# Mutations in a minibinder against the tRNA methyltransferase TrmO

A histidine on a short helix marks this site on TrmO, the tRNA (N6-threonylcarbamoyladenosine(37)-N6)-methyltransferase of a Chloroflexota bacterium. The starting design is a 74-residue minibinder. All structures and binding outcomes described here are computed predictions, not measurements.

Target sequence: MEFNLSPIGVVKNGIQGRHRGDHWKAVISDIVIHADLEDALDAIGGFSHIIVLCWLHEISDSERAVMKVHPKGNEELPLVGVLASRSPARPNPISVTTVKLLRRDRNVLKVQGLDAVDGTPVLDIKPHIPHYDSPPQATTPDWVAKD

Starting binder sequence: GSYGYGSYYYGGLSEEEEELLEAVLEAFEKYENNAEFMKAYEAFSEELNADKDIFKEIAKKFLAYVKANAERFQ

Binder residues L13, L48 and F55 gather around that histidine, target H23. The binder's first helix lays L25 against target K25 and A26, and F28 against target K100, L102 and Q112, while its second helix runs past target I28. An N-terminal loop rich in glycine and tyrosine reaches target R18, P88 and D115. Each mutant is made from and compared with the template, the best design up to that point.

## Y5F, L13I and E42D

The Y5F, L13I, E42D mutant is a poorer predicted binder than the starting design, which remains the template. Binder Y5 rests against target R18, L56, I59 and P88, whereas F5, lacking the hydroxyl, only grazes target D115. In helix 2, the shorter D42 loses the salt bridge to target R103. Loop residue I13 keeps target H23 and adds G21 and D22, apparently without offsetting these losses.

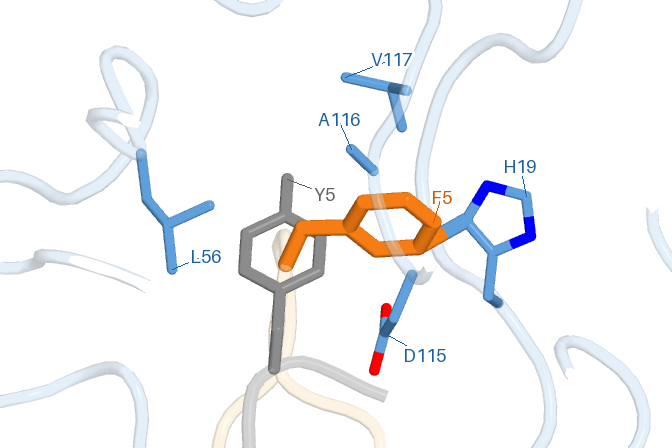
Y5F near target L56, D115 and V117, with the old binder laid onto the new pose, the old side chain gray, the new one orange and target residues blue. These views use one predicted model apiece and draw its polar contacts as dashes; the discussion ignores those that don't recur across predictions.

## Y3Q, Y8M and N49H

Together, Y3Q, Y8M and N49H are expected to hurt, and they are dropped. In the binder's loop, Q3 gains hydrogen bonds to target R86 and D115, and M8 touches target R18 and I59 as well as P88. In helix 2, however, H49 trades the asparagine's hydrogen bonds to the backbone of target N13 and I28 for a backbone bond to R20. Losing that well-placed amide may outweigh the gains.

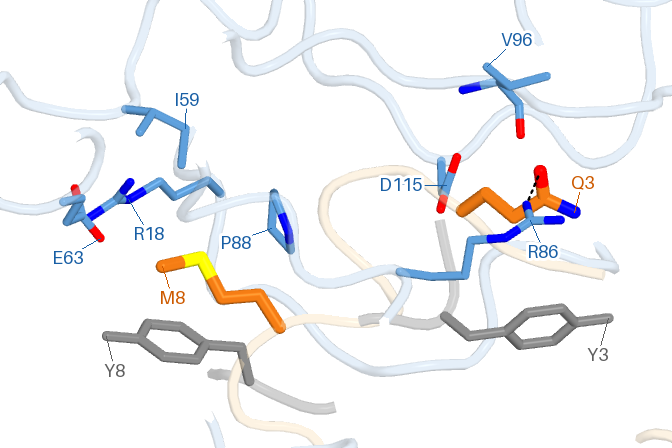
Y3Q and Y8M near target R18, I59, R86, P88 and D115, with the old binder laid onto the new pose.

## Y5H, F28L and S45Y

Combining Y5H, F28L and S45Y gives a far poorer predicted binder, and the template stands. The mutant cannot be placed reliably on the target, so only the old contacts offer clues. Leucine may cover target K100, L102 and Q112 less well than the F28 ring, and tyrosine may be too large where binder S45 bonds to the backbone of target I28.

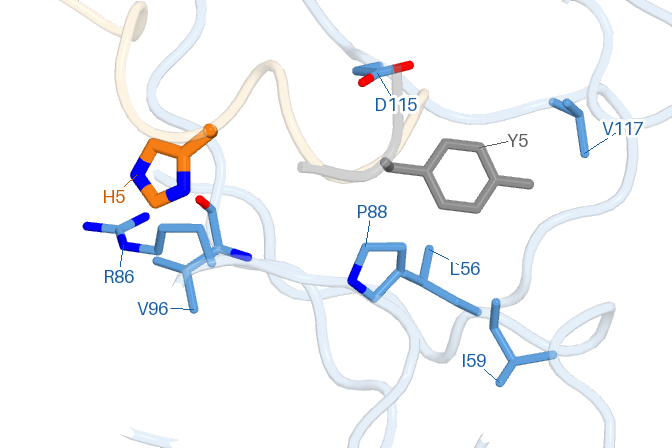
Y5H near target L56, I59 and P88, with the mutant laid onto the earlier design's pose.

## Y5F, E18N and L25F

The mutations Y5F, E18N and L25F are expected to hurt badly and are not kept. Again, no dependable bound arrangement emerges. In helix 1 of the template, E18 has no stable partner, while L25 lies against target K25 and A26, where a rigid ring might not fit. Every mutant that replaces binder Y5 fares worse, but none changes it alone.

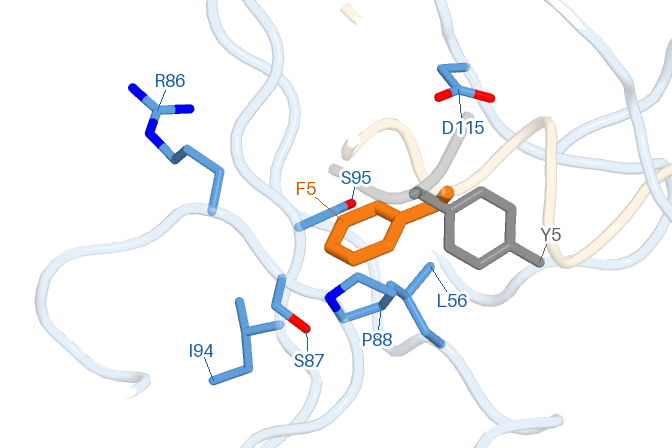
Y5F with target L56, R86, P88 and D115.

## S2Y, E46K and K52M

With S2Y, E46K and K52M, the design is a better predicted binder and becomes the template. In the loop after helix 2, M52 keeps the lysine's contact with target H19 and adds I15, a nonpolar side chain that suits methionine. Binder Y2 only skims target R18, H19 and R20, and position 46 makes no lasting contact before or after. Binder Y10 also gains a backbone-to-backbone hydrogen bond with target K72. K52M is a plausible contributor, although its effect is not isolated.

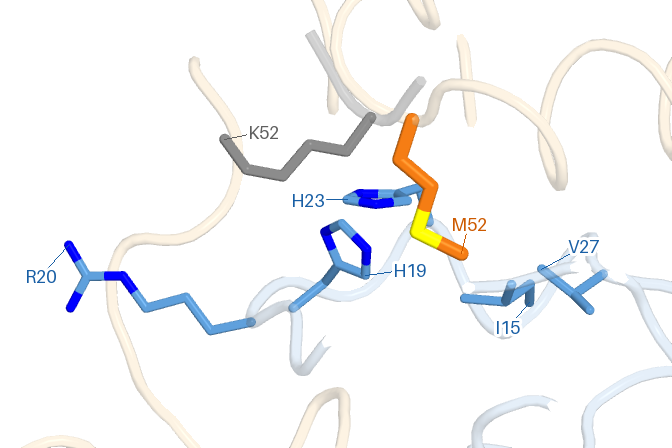
K52M with target I15, H19, R20, H23 and V27.

## K39E, E47A and M52F

Adding K39E, E47A and M52F yields a much poorer predicted binder, which is set aside. F52 reaches target I15, H23, W24 and V27 but leaves H19. The binder shifts, and its G6 and Y10 lose their backbone hydrogen bonds to target D115 and K72, respectively. The stiffer ring may force this movement, though the helix 2 mutations, neither in steady contact with the target, could act through charge or folding.

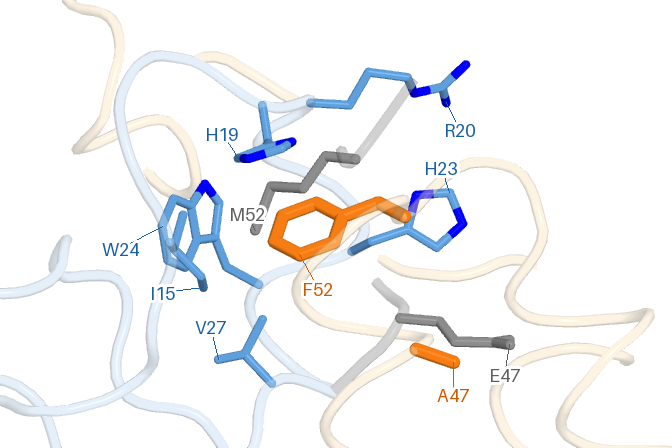
M52F and E47A with target I15, H19, H23, W24 and V27.

## I54G

The single mutation I54G is expected to help and is carried into the template. Neither isoleucine nor glycine at this loop position holds a contact with the target, so the effect appears indirect. Nearby, binder M52 gains a backbone hydrogen bond to target H23 and packing against V27, while binder Y10 now meets target N74. Glycine permits backbone angles that isoleucine resists, which may let the loop settle more closely.

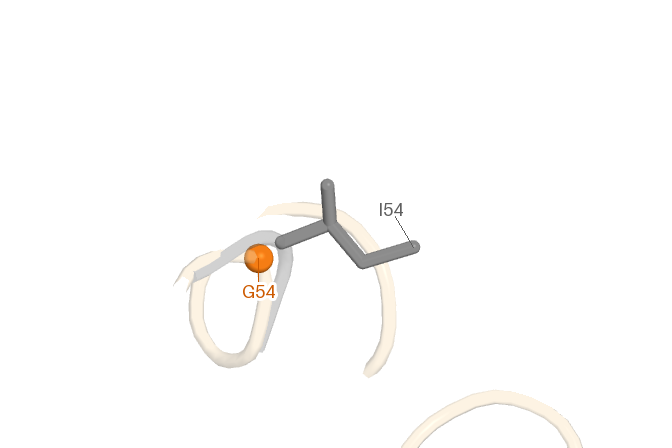
I54G, with no target residue close enough to be drawn.

## Y2D, G6H and L48I

The mutant bearing Y2D, G6H and L48I is a far poorer predicted binder and is discarded. Binder G6 makes backbone hydrogen bonds to target G21 and D115, whereas H6 makes neither and merely brushes target R18 and H19. The light contacts at binder positions 2 and 48 dwindle, and binder Y10 loses its bond to target K72. The loop may need glycine at position 6 to approach the target, but the other mutations could share the blame.

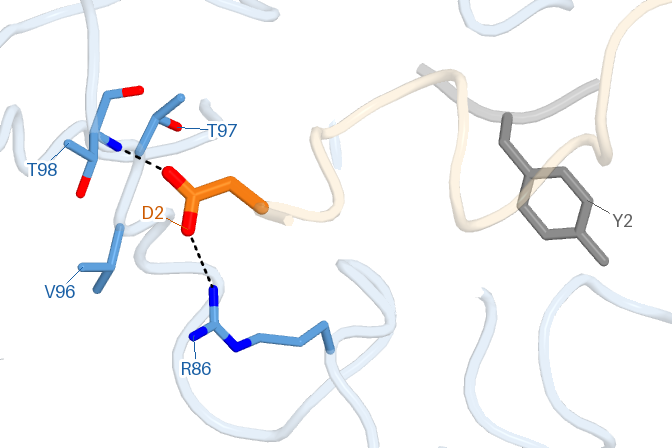
Y2D near target R86, V96, T97 and T98, with the old binder laid onto the new pose.

## G4N, S7N and F55R

Introducing G4N, S7N and F55R is expected to hurt considerably, so the template is retained. Binder N4 gains a hydrogen bond to the backbone of target D115, but N7 loses the bonds that serine makes to that residue through its backbone and hydroxyl. In helix 3, the charged R55 hardly reaches target H23, which the phenylalanine ring lies against. The binder moves, and either loss could be responsible.

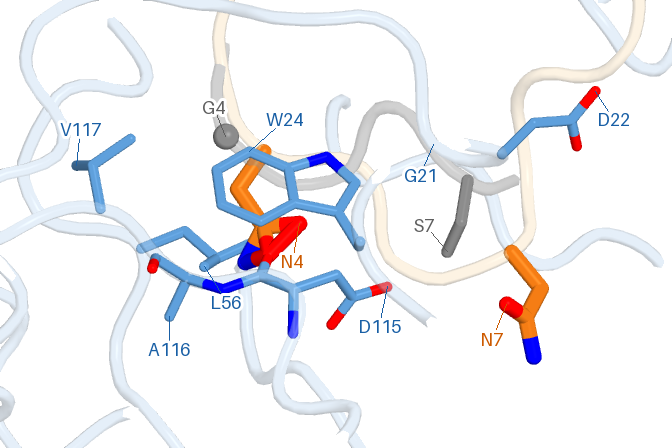
G4N and S7N with target G21, W24, D115 and A116.

## L48A

On its own, L48A makes a poorer predicted binder, and leucine stays. This helix 2 leucine touches target H23, A26 and V27 only lightly, and alanine loses even that. Binder Y8 picks up target P71, but binder Y10 gives up its bonds to target R20 and K72 and its contact with N74. The leucine's bulk may therefore help seat other parts of the binder.

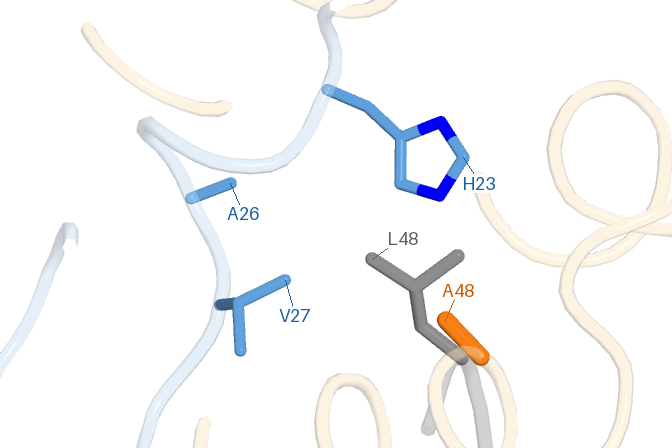
L48A with target H23, A26 and V27.

## F55A

F55A is expected to hurt and is not adopted. Removing the ring leaves only marginal contact with target H23, and the binder changes position. Its Y5 loses a backbone hydrogen bond to target D115, and its Y9 comes away from target R20 and K72. Packing of the phenyl ring against the histidine seems to steady the wider interface.

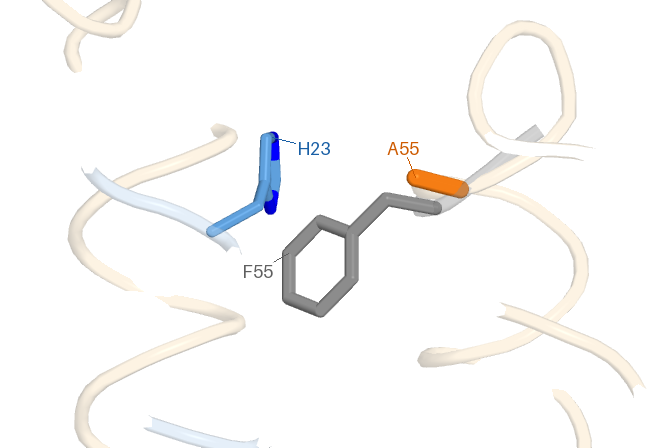
F55A beside target H23.

## Y2T

Y2T leaves predicted binding about the same, and the template keeps tyrosine. Binder Y2 has only glancing contact with target R18 and H19, and T2 retains a similar touch on R18. The aromatic ring apparently contributes little so near the end of the chain.

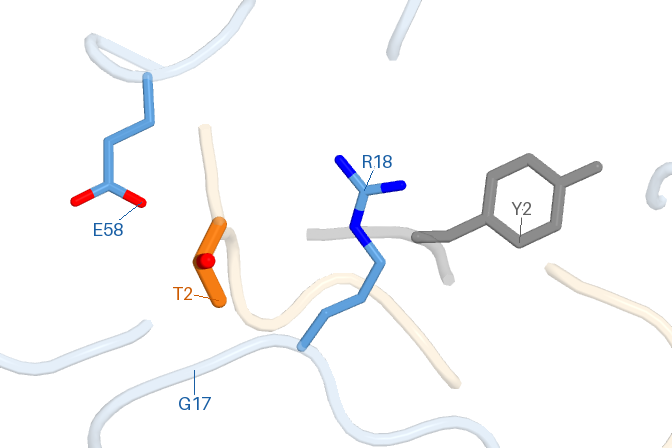
Y2T near target G17, R18 and E58, with the old binder laid onto the new pose.

## Y2R, L25E and E42Q

The combination of Y2R, L25E and E42Q is a much poorer predicted binder and goes no further. Binder R2 still just grazes target R18. E25 abandons the leucine's packing against target K25 and A26 for a salt bridge with K100 and a hydrogen bond to Q112. The neutral binder Q42 loses both target I28 and the salt bridge to R103. As the binder shifts, its N-terminal loop also sheds hydrogen bonds, so the new polar contacts seem a poor exchange.

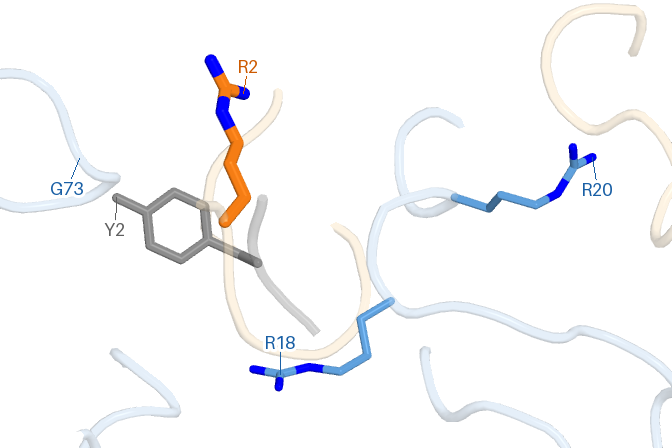
Y2R with target R18, R20 and G73.

## F55N

The mutation F55N is expected to hurt, and phenylalanine is retained. The small polar side chain has no stable contact with target H23. The binder again moves, separating its Y8 from target R86 and its Y9 and Y10 from target R20. Together with F55A, this suggests that position 55 needs a broad nonpolar face against the histidine.

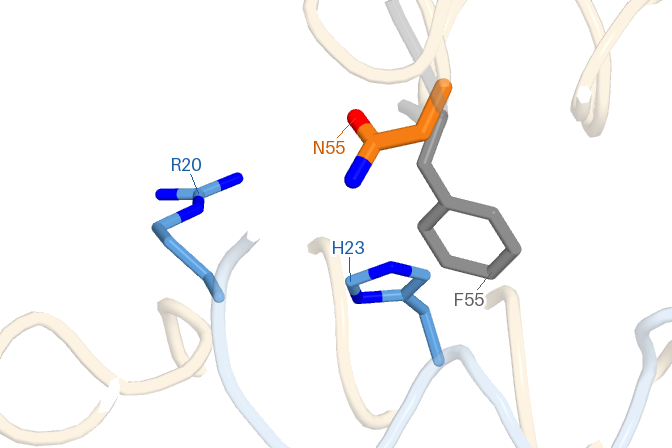
F55N with target R20 and H23.

## Y8E

Y8E is expected neither to help nor to hurt, leaving the template unchanged. Binder Y8 bonds to the backbone of target K72 and lies against K72, R86, S87 and P88, while E8 scarcely meets K72. The binder shifts and loses other loop contacts too, so the contacts do not explain the outcome. General attraction between glutamate and this basic patch might compensate.

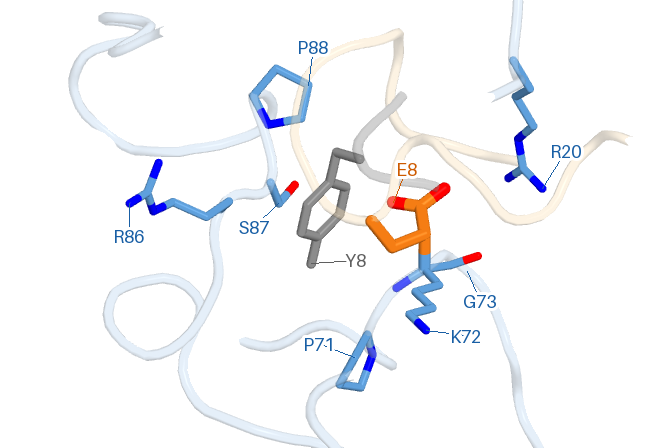
Y8E with target K72, R86, S87 and P88.

## Y2S

Restoring the original serine with Y2S gives a comparable predicted binder, and the template stays as it is. Faint contacts with target R18 and H19 give way to equally faint ones with G17 and V117. This suggests that the earlier gain from S2Y, E46K and K52M owes little to the tyrosine.

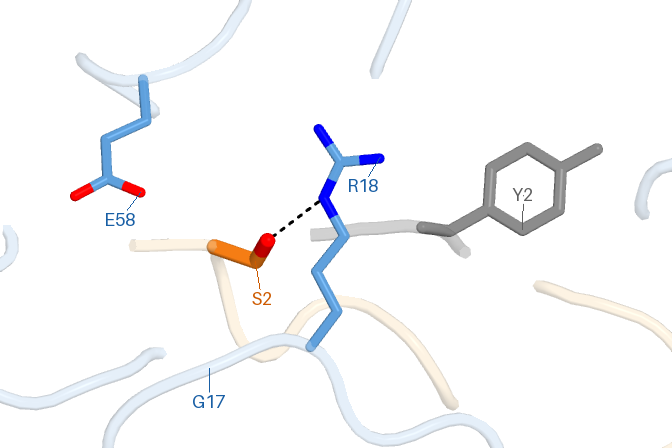
Y2S near target G17, R18 and E58, with the old binder laid onto the new pose.

## The final design

The best design overall is the template established by I54G. It carries S2Y, E46K, K52M and I54G, is a far better predicted binder than the starting design, and has a confidently modelled interface.

Final binder sequence: GYYGYGSYYYGGLSEEEEELLEAVLEAFEKYENNAEFMKAYEAFSKELNADMDGFKEIAKKFLAYVKANAERFQ

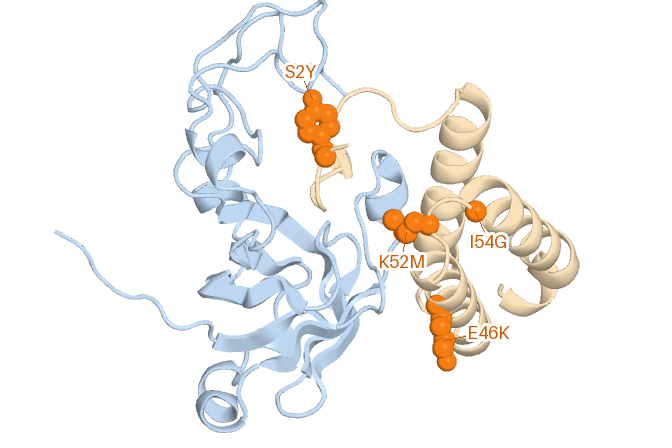
The whole final complex, with the target pale blue, the binder pale orange and the side chains that differ from the start shown as orange spheres.

## What the predictions favor at this site

Around target H23, the predictions favor nonpolar side chains on an adaptable backbone. Single mutations support phenylalanine at binder position 55, leucine at 48 and glycine at 54. Flexible methionine appears to suit position 52, where it touches target I15, H19, H23, W24 and V27, although that evidence comes from combined mutations.

Along the helices, the favored design keeps hydrophobic L25 and F28, along with Y41, S45 and N49, whose polar groups bond to the target backbone. Its glutamates E32 and E42 pair with target K100 and R103, respectively. In the N-terminal loop, binder Y5, G6 and S7 hydrogen-bond to target D115, and binder Y10 bonds through its backbone to target R20 and K72. None of these positions is tested alone, whereas positions 2 and 8 tolerate the single mutations tried.

The predictions argue against shrinking binder L48 or F55. Less directly, they disfavor replacing Y5 or N49, enlarging G6, S7 or S45, placing a ring at 25 or 52, charging position 25, and shortening or neutralizing E42. New local contacts tend not to improve predicted binding when they cost the hydrogen bonds that already seat the binder.